Engineer: The target is a DUF1488 domain-containing protein from Bradyrhizobium.

Target sequence: MDGFKIKIARIEIISPNERGEDLRLAFQFESDQTSFSLPVFLNSREFDDTEVVEVARSKLYEVFRQLCDQCKVWQLSDDERRKLASINARPAS

Starting nanobody, numbered sequentially: QVQLVESGGGLVQAGGSLRLSCAASGSTSRPISMGWYRQAPGKQRELVAAIILYLNIQYADSVKGRFTLSRDNAKNTVYLQMNSLKPEDTAVYYCNVRGRSEYWGQGTQVTVSS

In silico complex, binder last:
């Protein structure tokens, strides 16, 4: 199964933070390889019920976009992958 | 332009029950949450229970298992069933509707005698 199953597990009213955000939406992400949760914070006074989920998803997209950009240097080149694979494939111990 | 009409408060013995209701009327704004807050003398207003986006109901820890919030969407009304009432539940209970605008009821007094 490729990709993630994504759902909103919980929405809570919280004390407003410095930006006046008083809603915490807990998104859950599950795949074959990993699972994790991320909170998204919104100001309930800026949105109605038809907008809250769409805006929360948009904020998450920006988080993932920024993380993807920051992690680009973690990619291994084909040469680096081959070097690591040859070390693990050798019976050298 | 949303009006909130609260009812159901009053005086009750400890261990008793009350049912509060709040009917919302007026403009067509779709709220993010509907629920109840309370304020006792000398204390800050606190959330008691709220229905959020039809997804979940949030309760204060002090009322879990004793209070039940429900909603009748056809009547645009929320109900707070309060069981096993304690003297510390004595407060003014306010209906709250939250979204682009926030609305409060006038409050209804709940008094729990020991």

Analyst: All structures and binding effects here are computed estimates, untested by experiment.

Engineer: What happens with Asn56→Asp in the nanobody's CDR2 and Arg98→His in CDR3?

Analyst: The mutant is predicted to bind worse. Asn56 hydrogen-bonds to the backbone of target Ile11, and Arg98 forms a salt bridge with target Asp22. Aspartate lacks asparagine's amide donor and histidine is mostly uncharged, so either could matter, but the mutant has no reliable modeled placement.

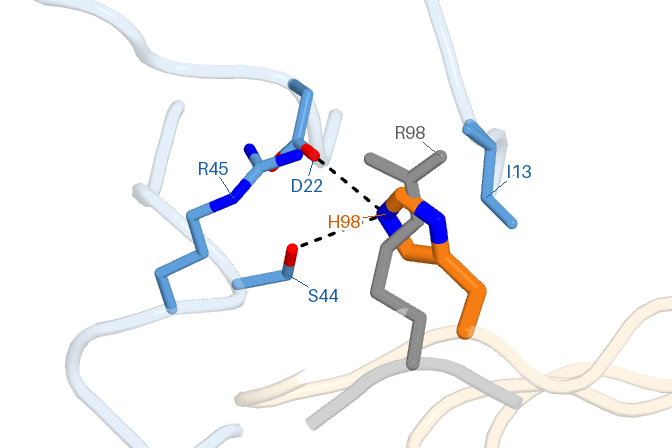
Arg98→His beside target Ile13, Asp22, Ser44 and Arg45, with the old side chain gray, the new one orange and target residues blue. Each close-up shows one of several predicted models, with close polar atoms joined by dashes; the text counts only contacts that most of the models share.

Engineer: Back on the starting sequence, how about Ala50→Asn and Asn56→Gly in CDR2?

Analyst: Predicted binding is far worse. Ala50 grazes target Ile13, where a larger, polar group may fit poorly, and glycine removes the side chain touching target Ile11. The docking is too uncertain to separate these possibilities.

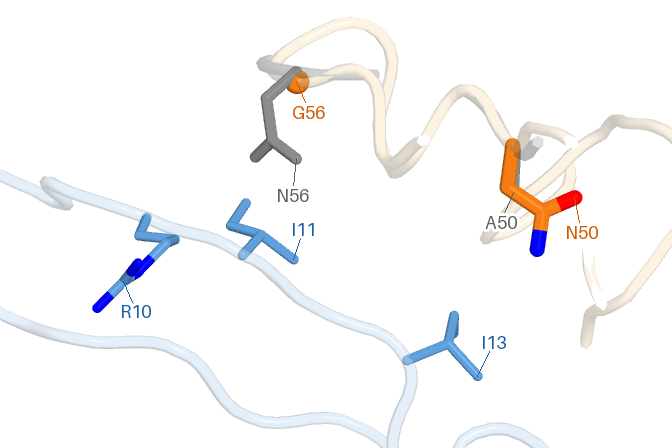
Asn56→Gly and Ala50→Asn near target Arg10, Ile11 and Ile13.

Engineer: And Gln58→Tyr in CDR2 with Gly99→Trp in CDR3?

Analyst: That pair is predicted to bind much worse. Gln58 rests against target Glu12 and Ile13, hydrogen-bonding to the latter's backbone, while Gly99 lies close to target Ser44, Arg45 and Phe47. Aromatic rings might crowd either site, though no trustworthy arrangement emerges to confirm it.

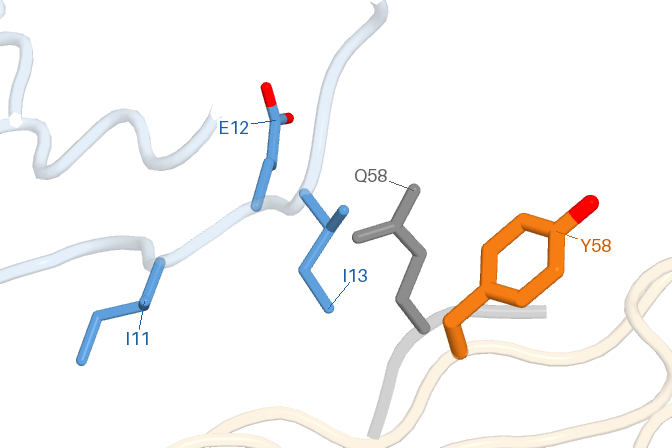
Gln58→Tyr beside target Ile11, Glu12 and Ile13.

Engineer: What about Arg30→Tyr in CDR1 with Ile52→Trp in CDR2?

Analyst: Binding is expected to be far worse. Arg30 makes a salt bridge and a backbone hydrogen bond with target Asp49, and Ile52 covers the target strand from Ile11 to Ile13. Tyrosine gives up the charge and tryptophan may be too bulky, but the mutant's position is unresolved.

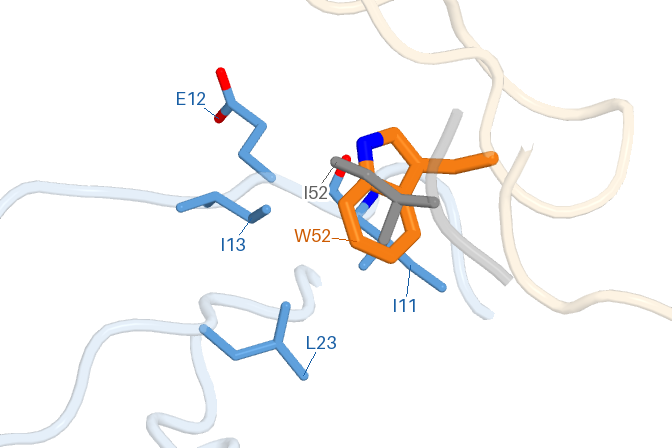
Ile52→Trp beside target Ile11, Glu12, Ile13 and Leu23.

Engineer: Suppose the swaps are Ile52→Leu and Arg98→Thr.

Analyst: The mutant is predicted to bind about the same. Leucine, equal in size to isoleucine, covers the same target residues. Thr98 loses the bridge to target Asp22, while the binder gains contacts with target Arg10 and Ile13, which may compensate. The starting sequence remains the working design.

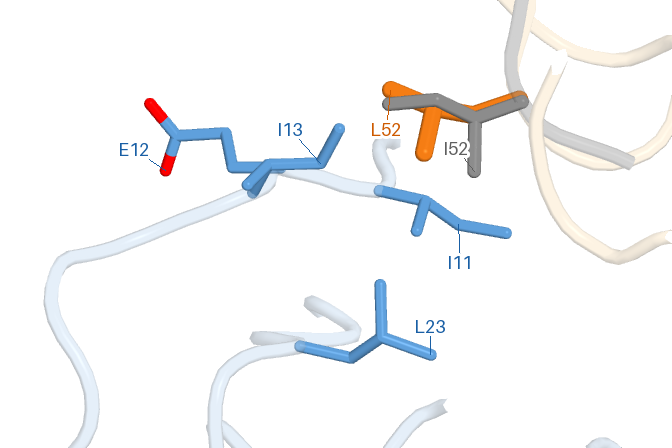
Ile52→Leu beside target Ile11, Glu12, Ile13 and Leu23.

Engineer: How do Pro31→Phe in CDR1 and Asn56→Thr fare?

Analyst: Predicted binding is essentially unchanged, so neither is kept. Phe31 only brushes target Asp49, as proline does. Thr56 loses the hydrogen bond to target Ile11, suggesting that this bond is dispensable.

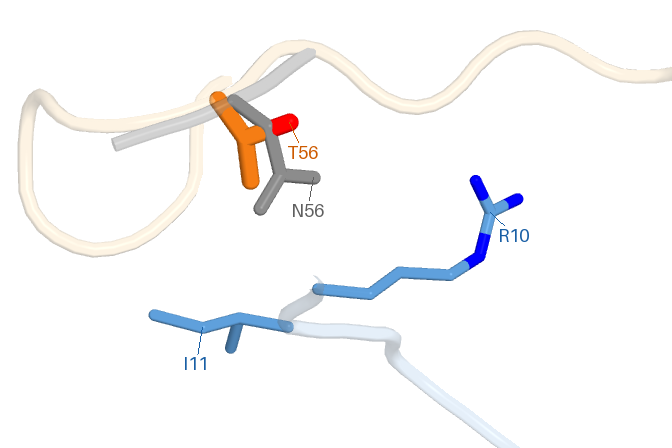
Asn56→Thr near target Arg10 and Ile11.

Engineer: And Pro31→Phe with Tyr54→Lys in CDR2?

Analyst: This mutant is predicted to bind better, and both swaps enter the working design. The contacts don't explain it: Phe31 still only skims target Asp49, and Lys54 trades tyrosine's faint contact there for no consistent partner. Positive charge near an acidic patch could help, but neither swap is isolated.

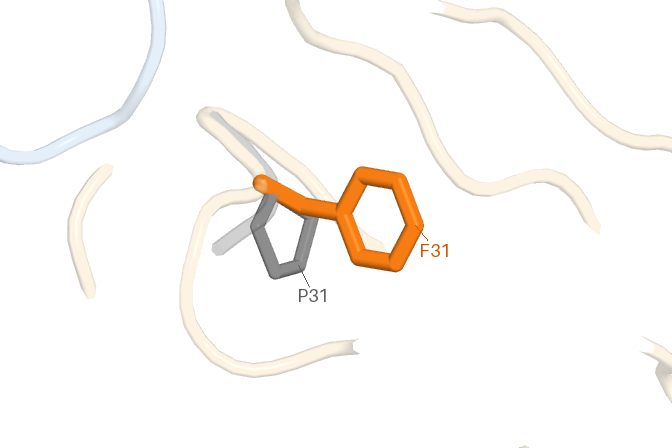
Pro31→Phe, with no target residue close enough to show.

Engineer: On that background, what do Ile52→Leu and Arg100→Asp in CDR3 do?

Analyst: They give far worse predicted binding. Arg100 lies against target Phe47, hydrogen-bonds to the backbone there and at Glu46, and forms a salt bridge with Glu51. Since Leu52 is tolerated in the earlier pairing, the short, acidic Asp100 is the likelier cause, though the mutant cannot be placed with confidence.

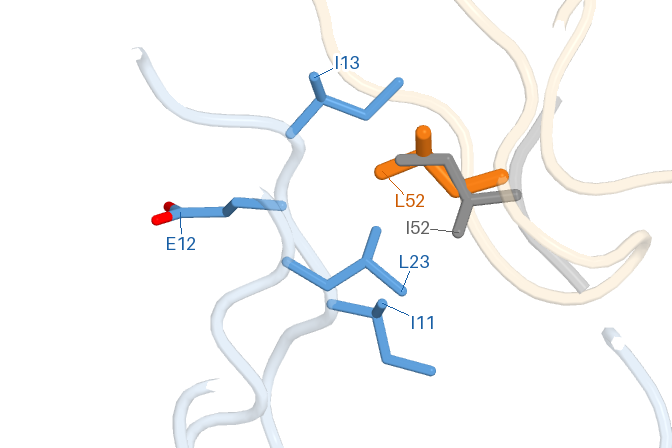
Ile52→Leu near target Ile11, Glu12, Ile13 and Leu23.

Engineer: What about Arg30→Gly alone?

Analyst: It is predicted to bind about as well, and is not adopted. In the working design, Arg30 only grazes target Asp48 and Asp49. Glycine makes a backbone hydrogen bond with Asp49, while binder Ile32 and Arg100 each lose a contact with target Phe47. The arginine side chain seems optional here.

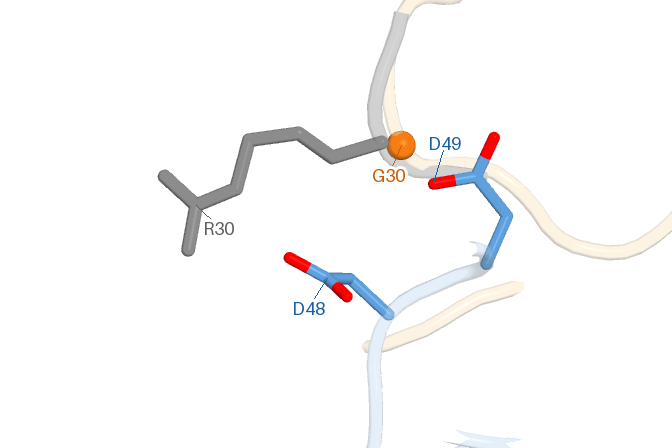
Arg30→Gly beside target Asp48 and Asp49.

Engineer: And Ser101→Gly in CDR3?

Analyst: Predicted binding is better, so Gly101 joins the working design. Serine has no lasting target contact, whereas glycine makes a backbone-to-backbone hydrogen bond with target Arg45. Binder Arg100 also settles against target Asp48, Arg98 against Ile13, and Asn56 against Arg10. Glycine allows backbone angles that other residues resist, which plausibly lets the loop fit more closely.

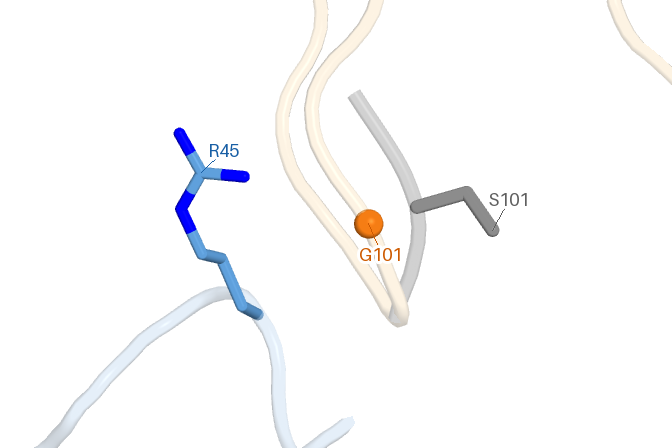
Ser101→Gly beside target Arg45.

Engineer: What follows from Ser33→Ile in CDR1 and Asn56→Leu?

Analyst: The pair is predicted to bind better, and both are carried forward. Ile33 presses against target Ile13, which serine hardly reaches. Leu56 gives up asparagine's hydrogen bond and Arg10 contact to rest on target Ile11. Framework Leu47 now meets target Ile13, and Lys54 forms a salt bridge with target Asp49, although some hydrophobic contacts elsewhere disappear. Covering the strand's isoleucines with nonpolar side chains probably helps, but the swaps share the credit.

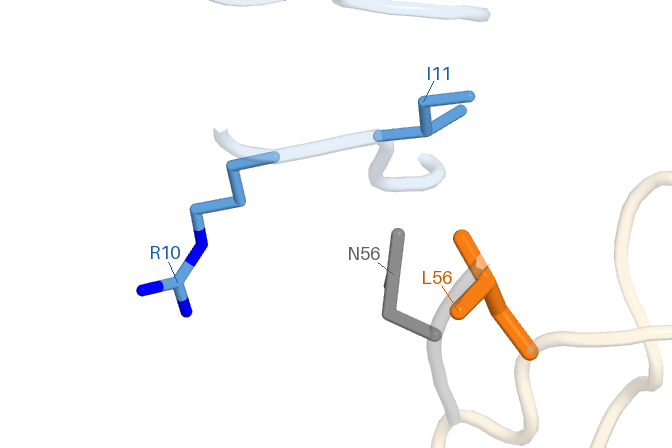
Asn56→Leu beside target Arg10 and Ile11.

Engineer: How about Thr28→Ser in CDR1 and Leu55→Ile in CDR2?

Analyst: There is no real change in predicted binding, and the working design stands. Both swaps are conservative, and neither position touches the target steadily before or after.

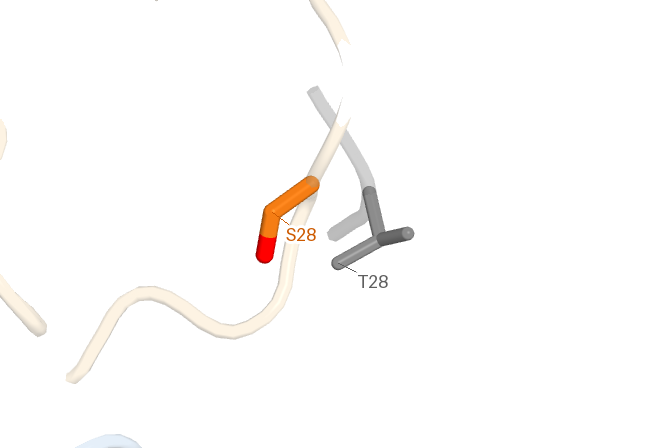
Thr28→Ser, with no target residue within drawing range.

Engineer: And Ser29→Glu in CDR1 with Gln58→Lys?

Analyst: Those are predicted to bind far worse. Lys58 loses glutamine's contacts with target Glu12 and Ile13, including the hydrogen bond, and only brushes Ile11. Binder Ile52 loses touch with target Glu12 too. Glu29 forfeits serine's slight contact with target Asp49, possibly through repulsion. Disrupted strand contacts are a plausible cause, though either swap could contribute.

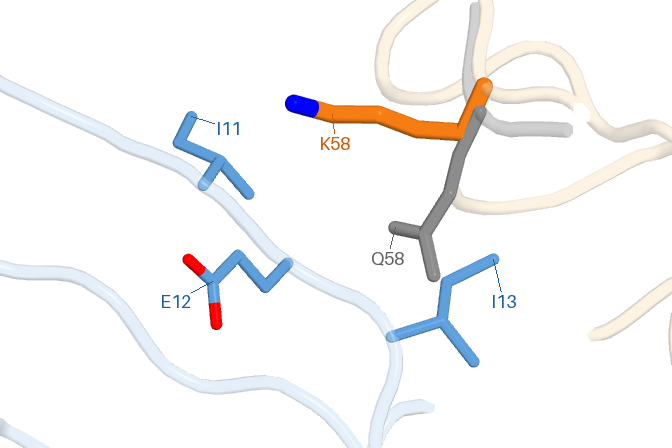
Gln58→Lys beside target Ile11, Glu12 and Ile13.

Engineer: What happens with Phe31→Tyr and Arg100→Glu?

Analyst: Predicted binding stays about level, and neither is retained. Tyr31 skims target Asp49 as phenylalanine does. Glu100 turns salt bridges with target Asp48 and Glu51 into like-charge encounters, yet preserves the backbone hydrogen bonds with target Arg45 and Phe47 and the packing against Phe47 and Asp48. These may matter more than charge. The contrast with Asp100 could reflect glutamate's extra length or the different background.

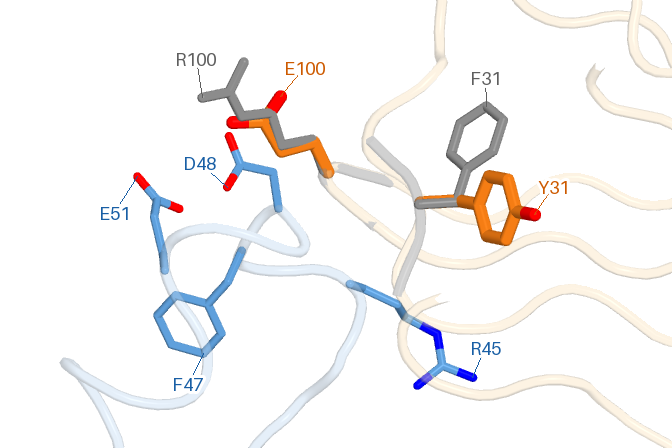
Arg100→Glu and Phe31→Tyr, with target Arg45, Phe47, Asp48 and Glu51.

Engineer: What does Gly99→Ala do by itself?

Analyst: It is predicted to bind worse. Gly99 now makes a backbone hydrogen bond with target Ser44, which alanine loses. Neighboring Arg100 also loses its backbone bond to target Arg45 and its packing against Asp48, although Arg98 gains contact with Ser44. Even a methyl group appears to disturb the loop's fit.

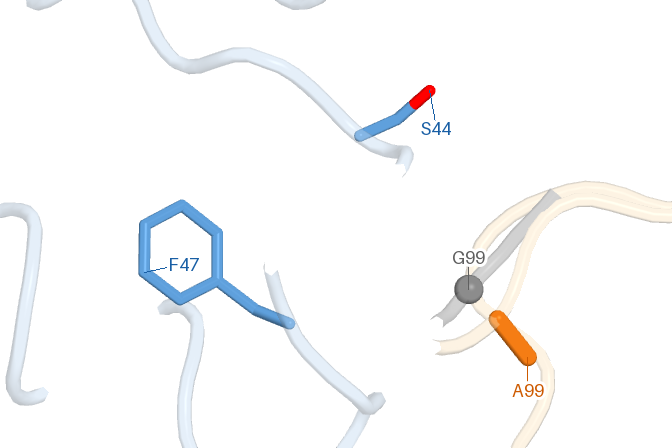
Gly99→Ala beside target Ser44 and Phe47.

Engineer: And Ile33→Val with Gly99→Ser?

Analyst: Worse binding is predicted here too. Val33 keeps the contact with target Ile13, but Ser99 loses the backbone bond to target Ser44, and binder Arg100 again loses its bond to Arg45. The resemblance to alanine points toward position 99.

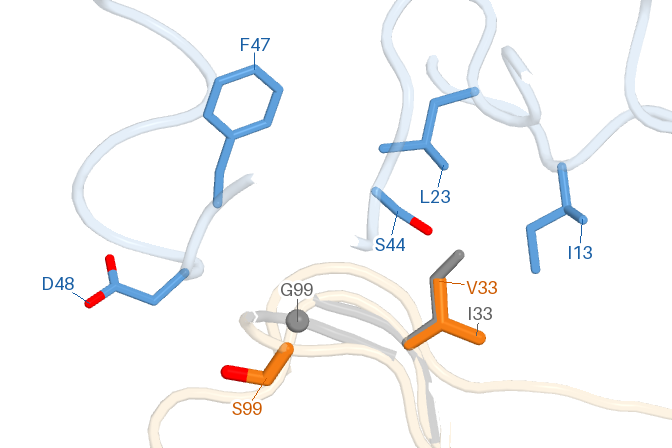
Ile33→Val and Gly99→Ser among target Ile13, Leu23, Ser44, Phe47 and Asp48.

Engineer: What about Ile33→Glu with Leu53→Tyr in CDR2?

Analyst: The mutant is predicted to bind much worse. Ile33 contacts target Ile13, and Leu53 sits against target Asp49 and Val52. A charge beside the hydrophobic strand or a large ring against the helix could be costly, but without a dependable modeled complex, both remain guesses.

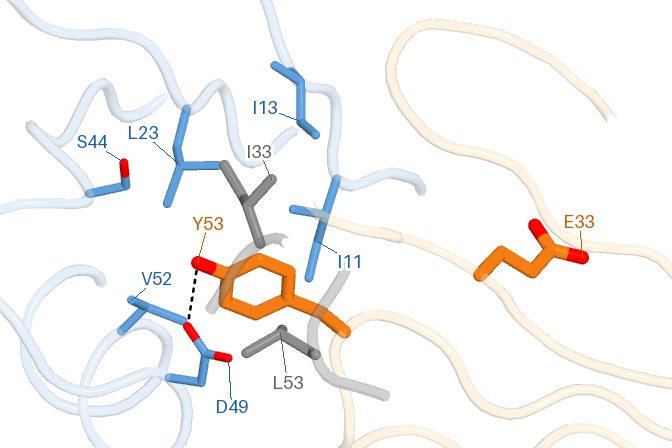
Leu53→Tyr and Ile33→Glu among target Ile11, Ile13, Leu23, Ser44, Asp49 and Val52.

Engineer: And Leu55→Ile alone?

Analyst: Predicted binding is much the same, so leucine stays. Neither side chain holds a target contact. Binder Arg100 gains a hydrogen bond to the backbone of target Glu46, without evident benefit.

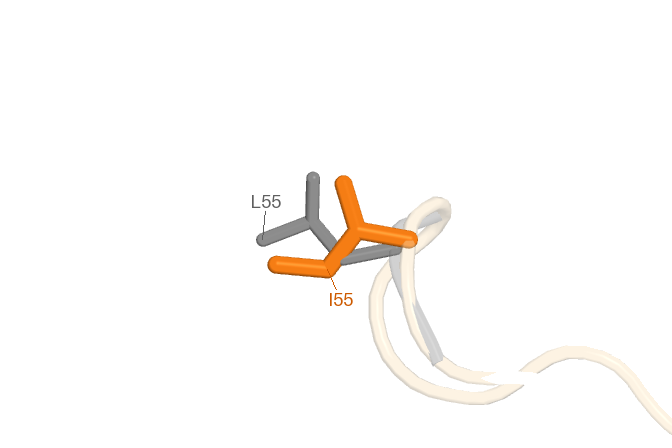
Leu55→Ile, with no target residue near enough to appear.

Engineer: Which design comes out best overall?

Analyst: The one carrying Pro31→Phe, Ser33→Ile, Tyr54→Lys, Asn56→Leu and Ser101→Gly. It is predicted to bind far better than the start, with a confidently modeled interface.

Final sequence: QVQLVESGGGLVQAGGSLRLSCAASGSTSRFIIMGWYRQAPGKQRELVAAIILKLLIQYADSVKGRFTLSRDNAKNTVYLQMNSLKPEDTAVYYCNVRGRGEYWGQGTQVTVSS

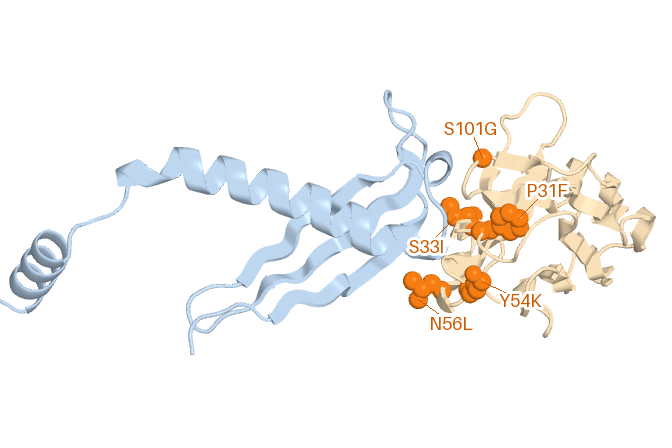
The final complex, with the target pale blue, the binder pale orange and side chains that differ from the start as orange spheres.

Engineer: What does this target want from a binder?

Analyst: The predictions favor medium-sized nonpolar side chains over the target's Ile11–Ile13 strand, supplied by binder Ile33, Leu47, Ile52 and Leu56, with Gln58 hydrogen-bonding to its backbone. Binder Ile32 and Leu53 add similar packing around target Asp49 and Val52.

Along target Ser44 to Phe47, they favor close backbone pairing with CDR3. Glycine suits binder positions 99 and 101, each supported by a single swap, with a long side chain between them at 100.

Salt bridges link binder Arg30, Lys54, Arg98 and Arg100 to the target's acidic residues, and Glu102 to target Arg45. However, positions 30, 98 and 100 can each lose their positive charge in some setting with little predicted cost.

The clearest thing to avoid is any side chain at 99. On weaker evidence from paired swaps, the predictions also disfavor replacing Gln58, putting bulky aromatics at 52 or 53, or placing an acid at 33 or aspartate at 100.